Designing a nanobody against a DUF3024 domain

The site on this DUF3024 domain-containing protein from Lewinellaceae posed a mixed chemical problem: prolines and aliphatic side chains lay among acidic and basic groups, so a binder had to cover greasy patches while accommodating both signs of charge. All structures and binding effects here were computed, and none was measured.

Target sequence: MDNIKEYLDQYVQSIRPPAEIRPNLDINYSIENHSVYINEVRPRDYGNLADYRSYPNVKFTYVKSRNIWKIYWMRADLKWHAYTPAKEVNTIEDAIKVYDADEYGCFKG

Starting nanobody: QVQLAESGGGLVQAGGSLRLSCAASGRTSSIYSMGWFRQAPGKERDFVAGIKFDDGNTYYADSVKGRFTITRDNYKNTLYLQMDSLKPEDTAVYYCKGRLIDSEELRLYYVWGQGTLVTVSS

The two are predicted to dock like this:
Amino acid sequence: MDNIKEYLDQYVQSIRPPAEIRPNLDINYSIENHSVYINEVRPRDYGNLADYRSYPNVKFTYVKSRNIWKIYWMRADLKWHAYTPAKEVNTIEDAIKVYDADEYGCFKG
Amino acid sequence: QVQLAESGGGLVQAGGSLRLSCAASGRTSSIYSMGWFRQAPGKERDFVAGIKFDDGNTYYADSVKGRFTITRDNYKNTLYLQMDSLKPEDTAVYYCKGRLIDSEELRLYYVWGQGTLVTVSS
């Protein structure tokens, strides 16, 4: 799992907005309970740099028993749903490729 | 508010070269990066190359490094992809993608072009 952090760092850096925008609008990633999230980060109220909110665009969940990654997206019901065009991929790199392409506009970011 | 239009696709023999263009129009000042993706029949849309406008850094998929070069003309709002040493496996529809900032909604979004077909014959 430590190997994926280097890849995620490089990827997120490649898609981040310009530095002068980042106090109000940025992208990062987080890892929790075998899941990786790519997040849009912005203040709750515009210009209030003391109260930031993280909005996940996608979730990748590692399944140890099968050695695969599942891809989920959040729909209007505020629940995670399987990303039907590519439900499972073999590597985190493949998951990132699916997210980055966003062929059907599901992740919006 | 932003439209992307690709051109330059066509039929070429293996080992040959093509140059793709992507012209951006509309509120182009909101674009902070652009890139190329490709989709072969029956395959997922794959990243090819990208460029960030603030620092000029370029990014390439491993499969195209050393063969493809992404460049940008700031004055014409046009992105280019120079494709050299083409292989049959480069055959795909090539899409231009722009990453944008919506300063009014404070959101990141992106737009796609309609694609241009590149066919590399053996």
């Amino acid at each position: 799992m430590d190997n994926i952090k280097e890849y995620l760092d490089q990827y997120v850096q490649s898609i981040r907005p310009p530095a002068e925008i980042r106090p109000n609008l940025d992208i990062n990633y987080s890892i929790e309970n075998h899941s990786v999230y790519i997040n849009e980060v912005r203040p709750r109220d515009y210009g209030n740099l003391a109260d930031y909110r993280s909005y996940p665009n996608v979730k990748f969940t590692y399944v140890k028993s099968r050695n695969i990654w599942k891809i989920y997206w959040m729909r209007a019901d505020l629940k995670w749903h399987a990303y039907t065009p590519a439900k499972e991929v073999n590597t985190i790199e493949d998951a990132i490729k699916v997210y980055d392409a966003d062929e059907y506009g599901c992740f919006k970011g | 508010q932003v439209q992307l239009a690709e051109s330059g696709g066509g039929l070429v023999q293996a080992g040959g070269s093509l140059r793709l263009s992507c012209a951006a129009s509309g509120r182009t000042s909101s674009i902070y990066s652009m890139g190329w993706f490709r989709q072969a029949p029956g395959k997922e849309r794959d990243f090819v190359a990208g460029i960030k406008f603030d620092d000029g850094n370029t990014y390439y998929a491993d499969s195209v490094k050393g063969r493809f070069t992404i460049t940008r003309d700031n004055y014409k709002n046009t992105l280019y992809l120079q494709m050299d040493s083409l292989k049959p496996e480069d055959t795909a529809v090539y899409y231009c993608k722009g990453r944008l900032i919506d300063s009014e909604e404070l959101r990141l979004y992106y737009v796609w072009g309609q694609g241009t077909l590149v066919t590399v014959s053996s």

Numbering runs sequentially along each chain, without an antibody scheme. Mutations always refer to the binder.

Trial 1. The Y32->G, D54->E variant was predicted to perform far worse than the starting design. In CDR1, Y32 had lain against target R16, P17 and P18 and hydrogen-bonded to the I15 backbone, while D54 in CDR2 touched P18. No reliable pose emerged, plausibly because glycine left the prolines uncovered, though the longer acid may have contributed.

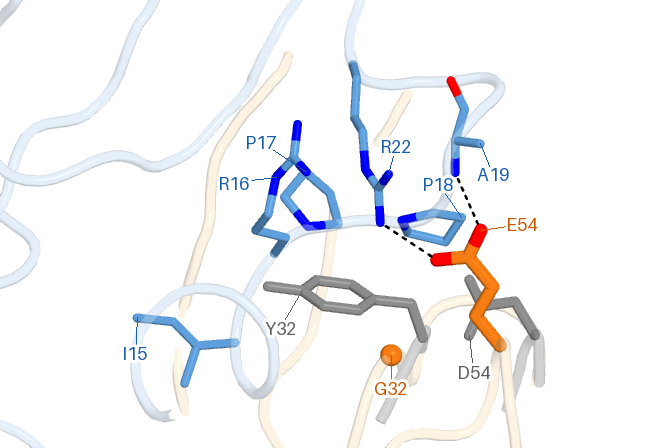
Y32->G and D54->E near target I15 to A19 and R22, with old side chains gray, new ones orange and target residues blue. Only one of the repeated predictions is pictured each time, with dashes for its possible hydrogen bonds; the description keeps to bonds found in a majority of the models.

Trial 2. S33->I with Y110->N gave a predicted improvement and became the running best. In CDR1, the serine had made no steady contact, whereas isoleucine added nonpolar packing against target I15. In CDR3, Y110 had rested on target D102 and K108; asparagine instead hydrogen-bonded to D102. Framework R45 also gained a salt bridge to target E103, while Q39 lost its hydrogen bond there. Either mutation could have supplied the gain.

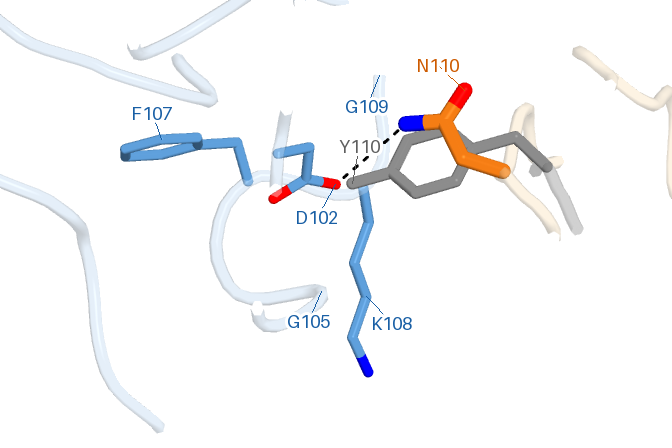
Y110->N beside target D102, K108 and G109.

Trial 3. D54->I and I101->M made the modelled binder far less sticky. M101 in CDR3 kept the isoleucine's contact with target I21 and added P18, but I54 left P18 and only grazed E20. Binder K52 lost its bond to the target R16 backbone and Y59 its packing on S14, suggesting that CDR2 had loosened.

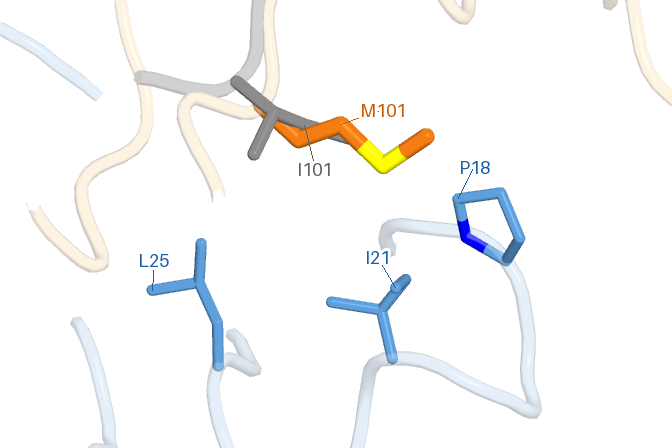
I101->M beside target P18, I21 and L25.

Trial 4. The Y32->D, L108->P variant was computed to perform far worse than the running best. L108 in CDR3 had nestled against target P17, L25 and I27, with a backbone hydrogen bond to E40. Proline has no amide hydrogen to donate, and aspartate cannot replace an aromatic face. Either could explain why no convincing complex formed.

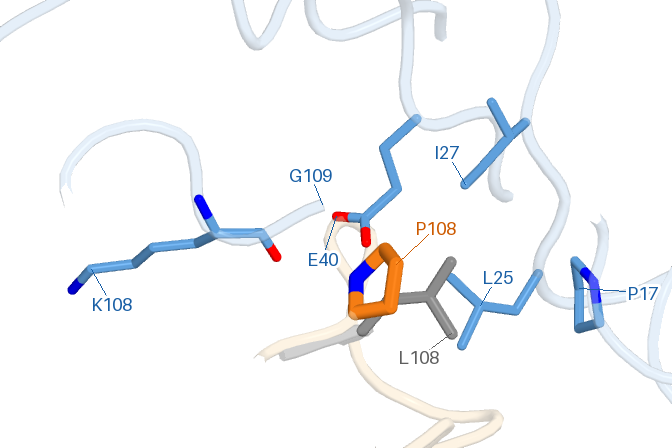
L108->P overlaid on the earlier pose, near target P17, L25, I27 and E40.

Trial 5. K52->R with Y109->R brought a predicted improvement, and both were carried forward. K52 had hydrogen-bonded to the target backbone at Q13 and R16; arginine bonded at S14 and R16, still near the like charge of R22. In CDR3, Y109 had only brushed target K108, whereas R109 bonded to the G109 backbone. Both arginines may have helped, since guanidinium groups suit exposed carbonyls.

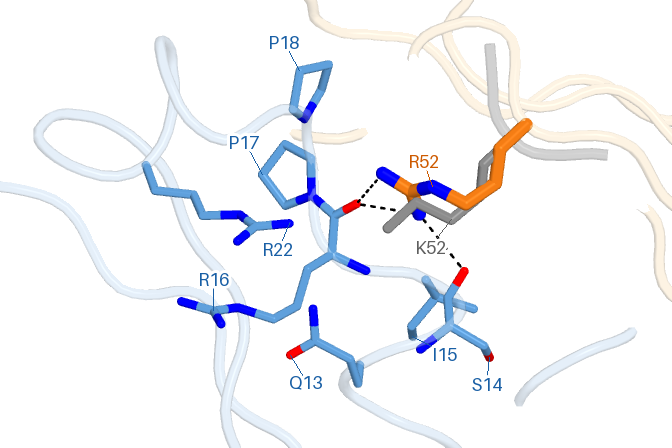
K52->R beside target Q13 to P18 and R22.

Trial 6. Y32->P and R99->G left the binder far less sticky in the prediction, with no trustworthy pose. R99 in CDR3 had formed a salt bridge with target D100, hydrogen-bonded to Y11 and leaned on I15. Glycine could do none of this, and proline removed the ring and hydroxyl at 32, so the blame could not be divided.

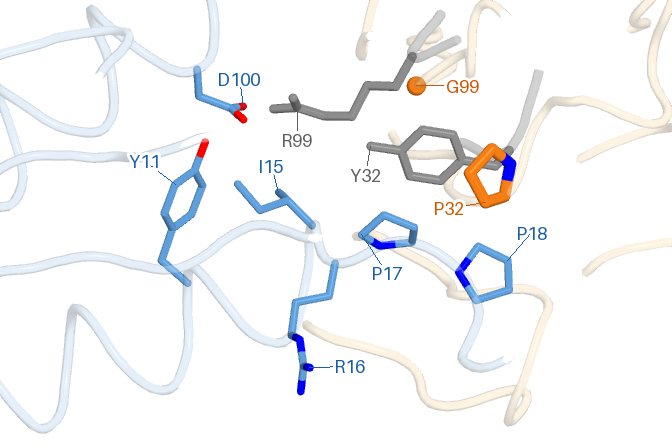
Y32->P and R99->G near target Y11, I15 to P18 and D100.

Trial 7. The I101->M, R107->E variant was predicted to perform worse than the running best. M101 touched target L25 as well as I21. R107 in CDR3 had lain against target R42 despite their like charges, yet glutamate only skimmed R42 and L25, forming no salt bridge. Binder L108 also lost its backbone bond to target E40, which may have outweighed the relief from repulsion.

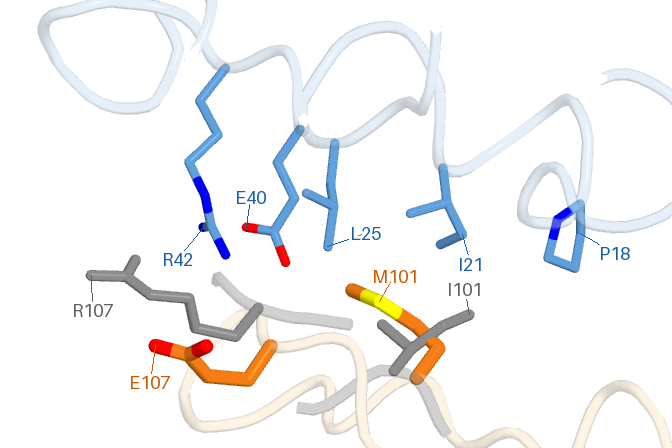
R107->E and I101->M near target P18, I21, L25, E40 and R42.

Trial 8. Y32->P with Y59->H produced a large predicted regression, and the binder found no dependable placement. Y59 in CDR2 had hardly reached target S14, so the likelier cause was losing the packing and hydrogen bond of Y32 along target I15 to P18.

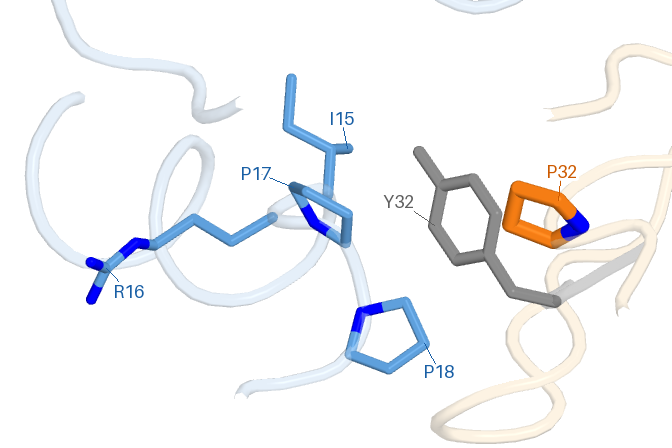
Y32->P beside target I15, R16, P17 and P18.

Trial 9. Y32->W and R99->I rendered the modelled binder far less sticky. Tryptophan still covered target I15 to P18 but lacked tyrosine's backbone hydrogen bond. I99 gave up arginine's contacts with target Y11, I15 and D100 and found no steady replacement, while binder L106 lost target N24 and L25. An aromatic ring at 32 was apparently insufficient in this pairing.

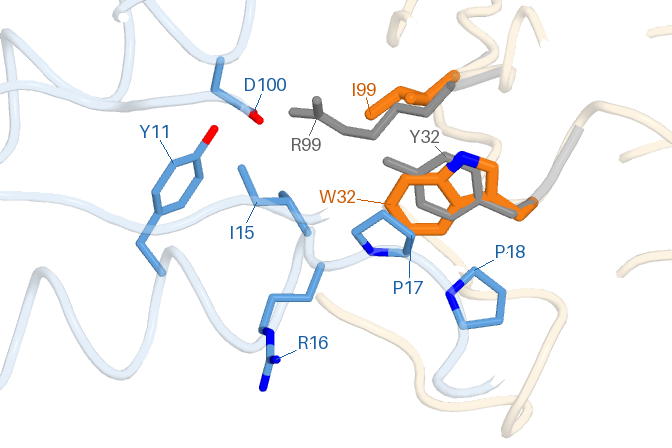
Y32->W and R99->I near target Y11, I15 to P18 and D100.

Trial 10. The L100->G, L108->R variant was computed to perform far worse than the running best. Neither residue at 100 made steady contact. R108 gained a salt bridge with target E40 and hydrogen bonds to target Y99 and the K108 backbone, but lost leucine's packing on P17 and L25 and its backbone bond to E40. Burying a charge may have been costly, or glycine may have slackened CDR3.

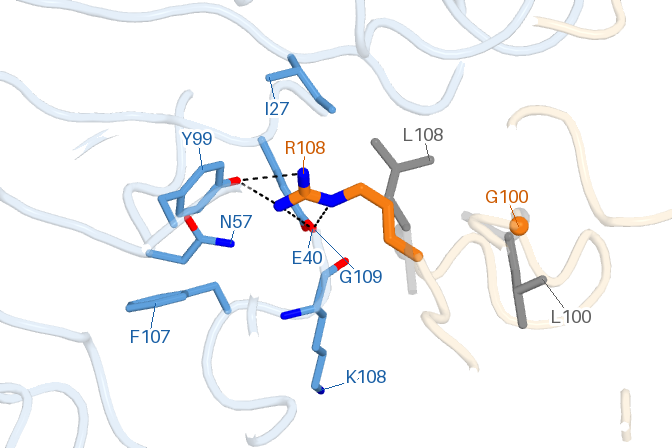
L108->R and L100->G near target I27, E40, Y99 and K108.

Trial 11. Y59->T with R99->L yielded a predicted improvement and became the running best. T59 dropped a marginal contact with target S14. L99 abandoned arginine's contacts with target Y11, I15 and D100 and settled against K108, as did binder N110. Leucine may have suited the lysine's hydrocarbon stem, though the contacts did not clearly explain the gain. The D100 salt bridge proved dispensable here.

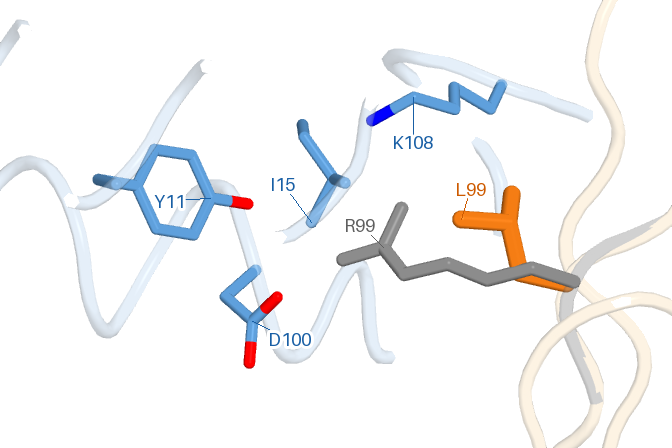
R99->L near target Y11, I15, D100 and K108.

Trial 12. Y32->D and R109->E made the binder far less sticky by prediction, and no credible pose remained. R109 had by then only grazed target K108 and G109. Replacing the Y32 ring with a small acid against the target's prolines seemed the greater loss, although charge reversal at 109 could also have mattered.

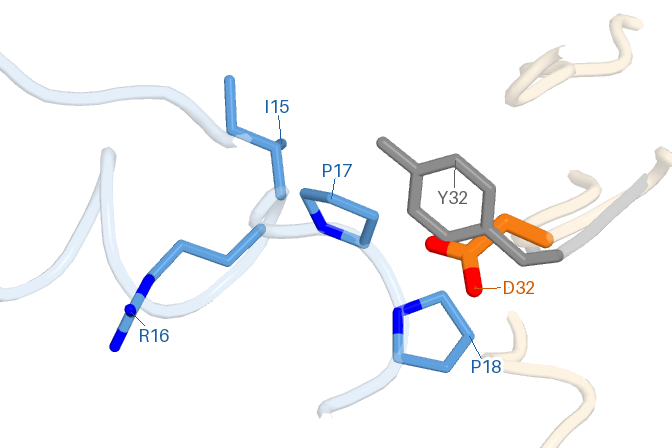
Y32->D overlaid on the earlier pose, beside target I15 to P18.

Trial 13. The L108->M, N110->L variant was predicted to perform far worse than the running best. L108 had fitted among target L25, I27, E40 and K108, while N110 hydrogen-bonded to D102 and paired backbones with K108. The pose became uncertain, perhaps because leucine's side chain could not bond to D102 or methionine lacked the branched shape needed at 108.

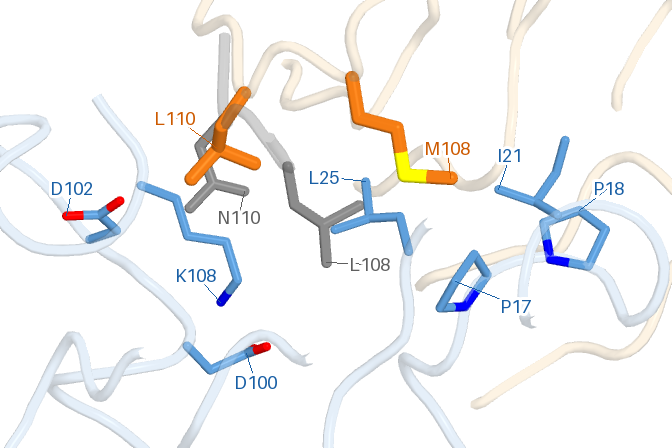
L108->M and N110->L overlaid on the earlier pose, near target L25, D102 and K108.

Trial 14. D54->L with L106->H caused a large predicted regression, without a well-defined complex. D54 had touched target P18, and L106 in CDR3 had rested against N24, L25, R42 and Y46. A polar imidazole may have suited that patch poorly, but every replacement of D54 had also accompanied a steep decline.

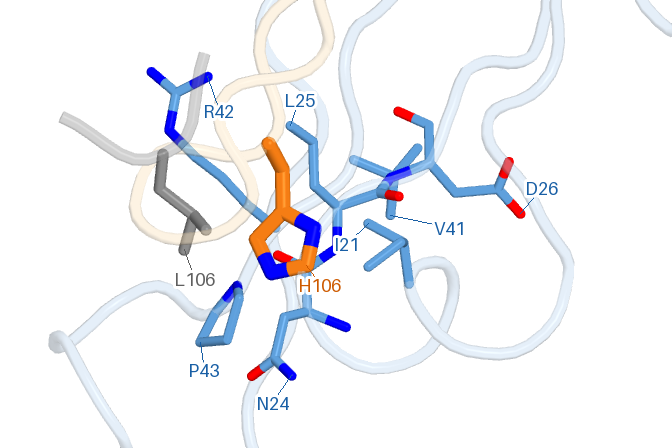
L106->H overlaid on the earlier pose, near target N24, L25, R42 and P43.

Trial 15. R107->W and R109->W left the modelled binder far less sticky and without a settled pose. R107 had formed a salt bridge with target E40, while R109 sat lightly against K108 and G109. Tryptophan could not preserve that charge pair, and two indoles may have crowded the intervening binder L108.

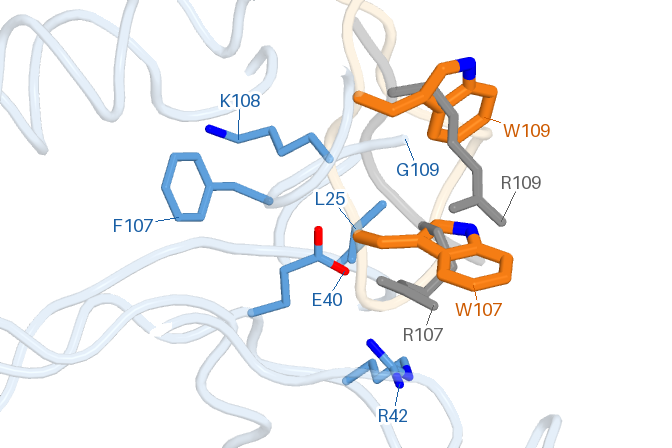
R107->W and R109->W overlaid on the earlier pose, near target E40, R42, K108 and G109.

Trial 16. The L99->Y, N110->E variant was computed to perform far worse than the running best, and it bound in a different pose. Y99 met target P17 and L25 instead of K108. E110 lost asparagine's hydrogen bonds and only brushed K108. Repulsion from target D102, or tyrosine's bulk, may have driven the shift.

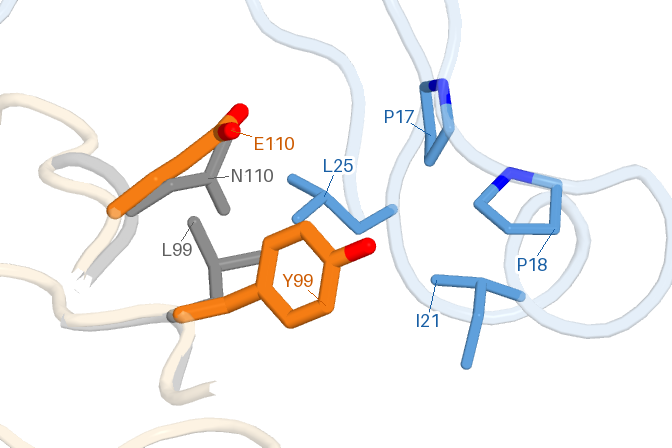
L99->Y and N110->E, with the old binder laid onto the new pose, near target P17, P18, I21 and L25.

The overall best came from trial 11 and carried S33->I, K52->R, Y59->T, R99->L, Y109->R and Y110->N. It was predicted to bind far better than the start, with a confidently modelled interface.

Final nanobody: QVQLAESGGGLVQAGGSLRLSCAASGRTSSIYIMGWFRQAPGKERDFVAGIRFDDGNTTYADSVKGRFTITRDNYKNTLYLQMDSLKPEDTAVYYCKGLLIDSEELRLRNVWGQGTLVTVSS

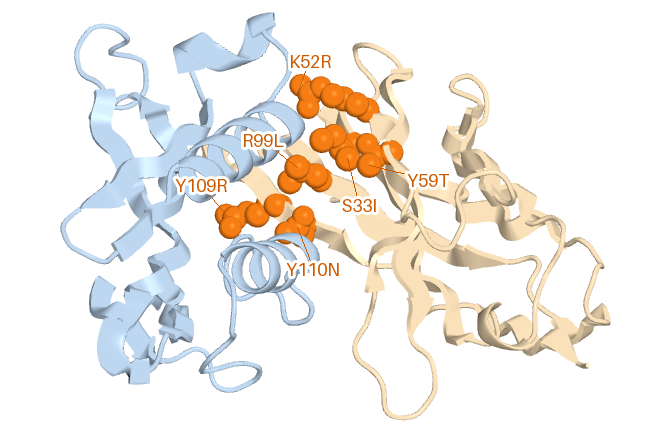
The final complex, with the target pale blue, the binder pale orange and side chains differing from the start as orange spheres.

Because mutations came in pairs, preferences at single positions remained inferences. Along target S14 to P18, the predictions favored tyrosine at binder 32 for packing and hydrogen bonding, arginine at 52 for the exposed backbone, and aspartate at 54. In CDR3 they favored branched aliphatic residues: I101 against target I21, L106 and L108 around L25, and L99 against K108. Polar partners completed the interface, with binder R107 meeting target E40, N110 meeting D102, and framework R45 and W112 engaging A101 to E103. The predictions argued against replacing Y32, D54 or L108, putting acids at 107, 109 or 110, and trading nonpolar packing for extra charged contacts.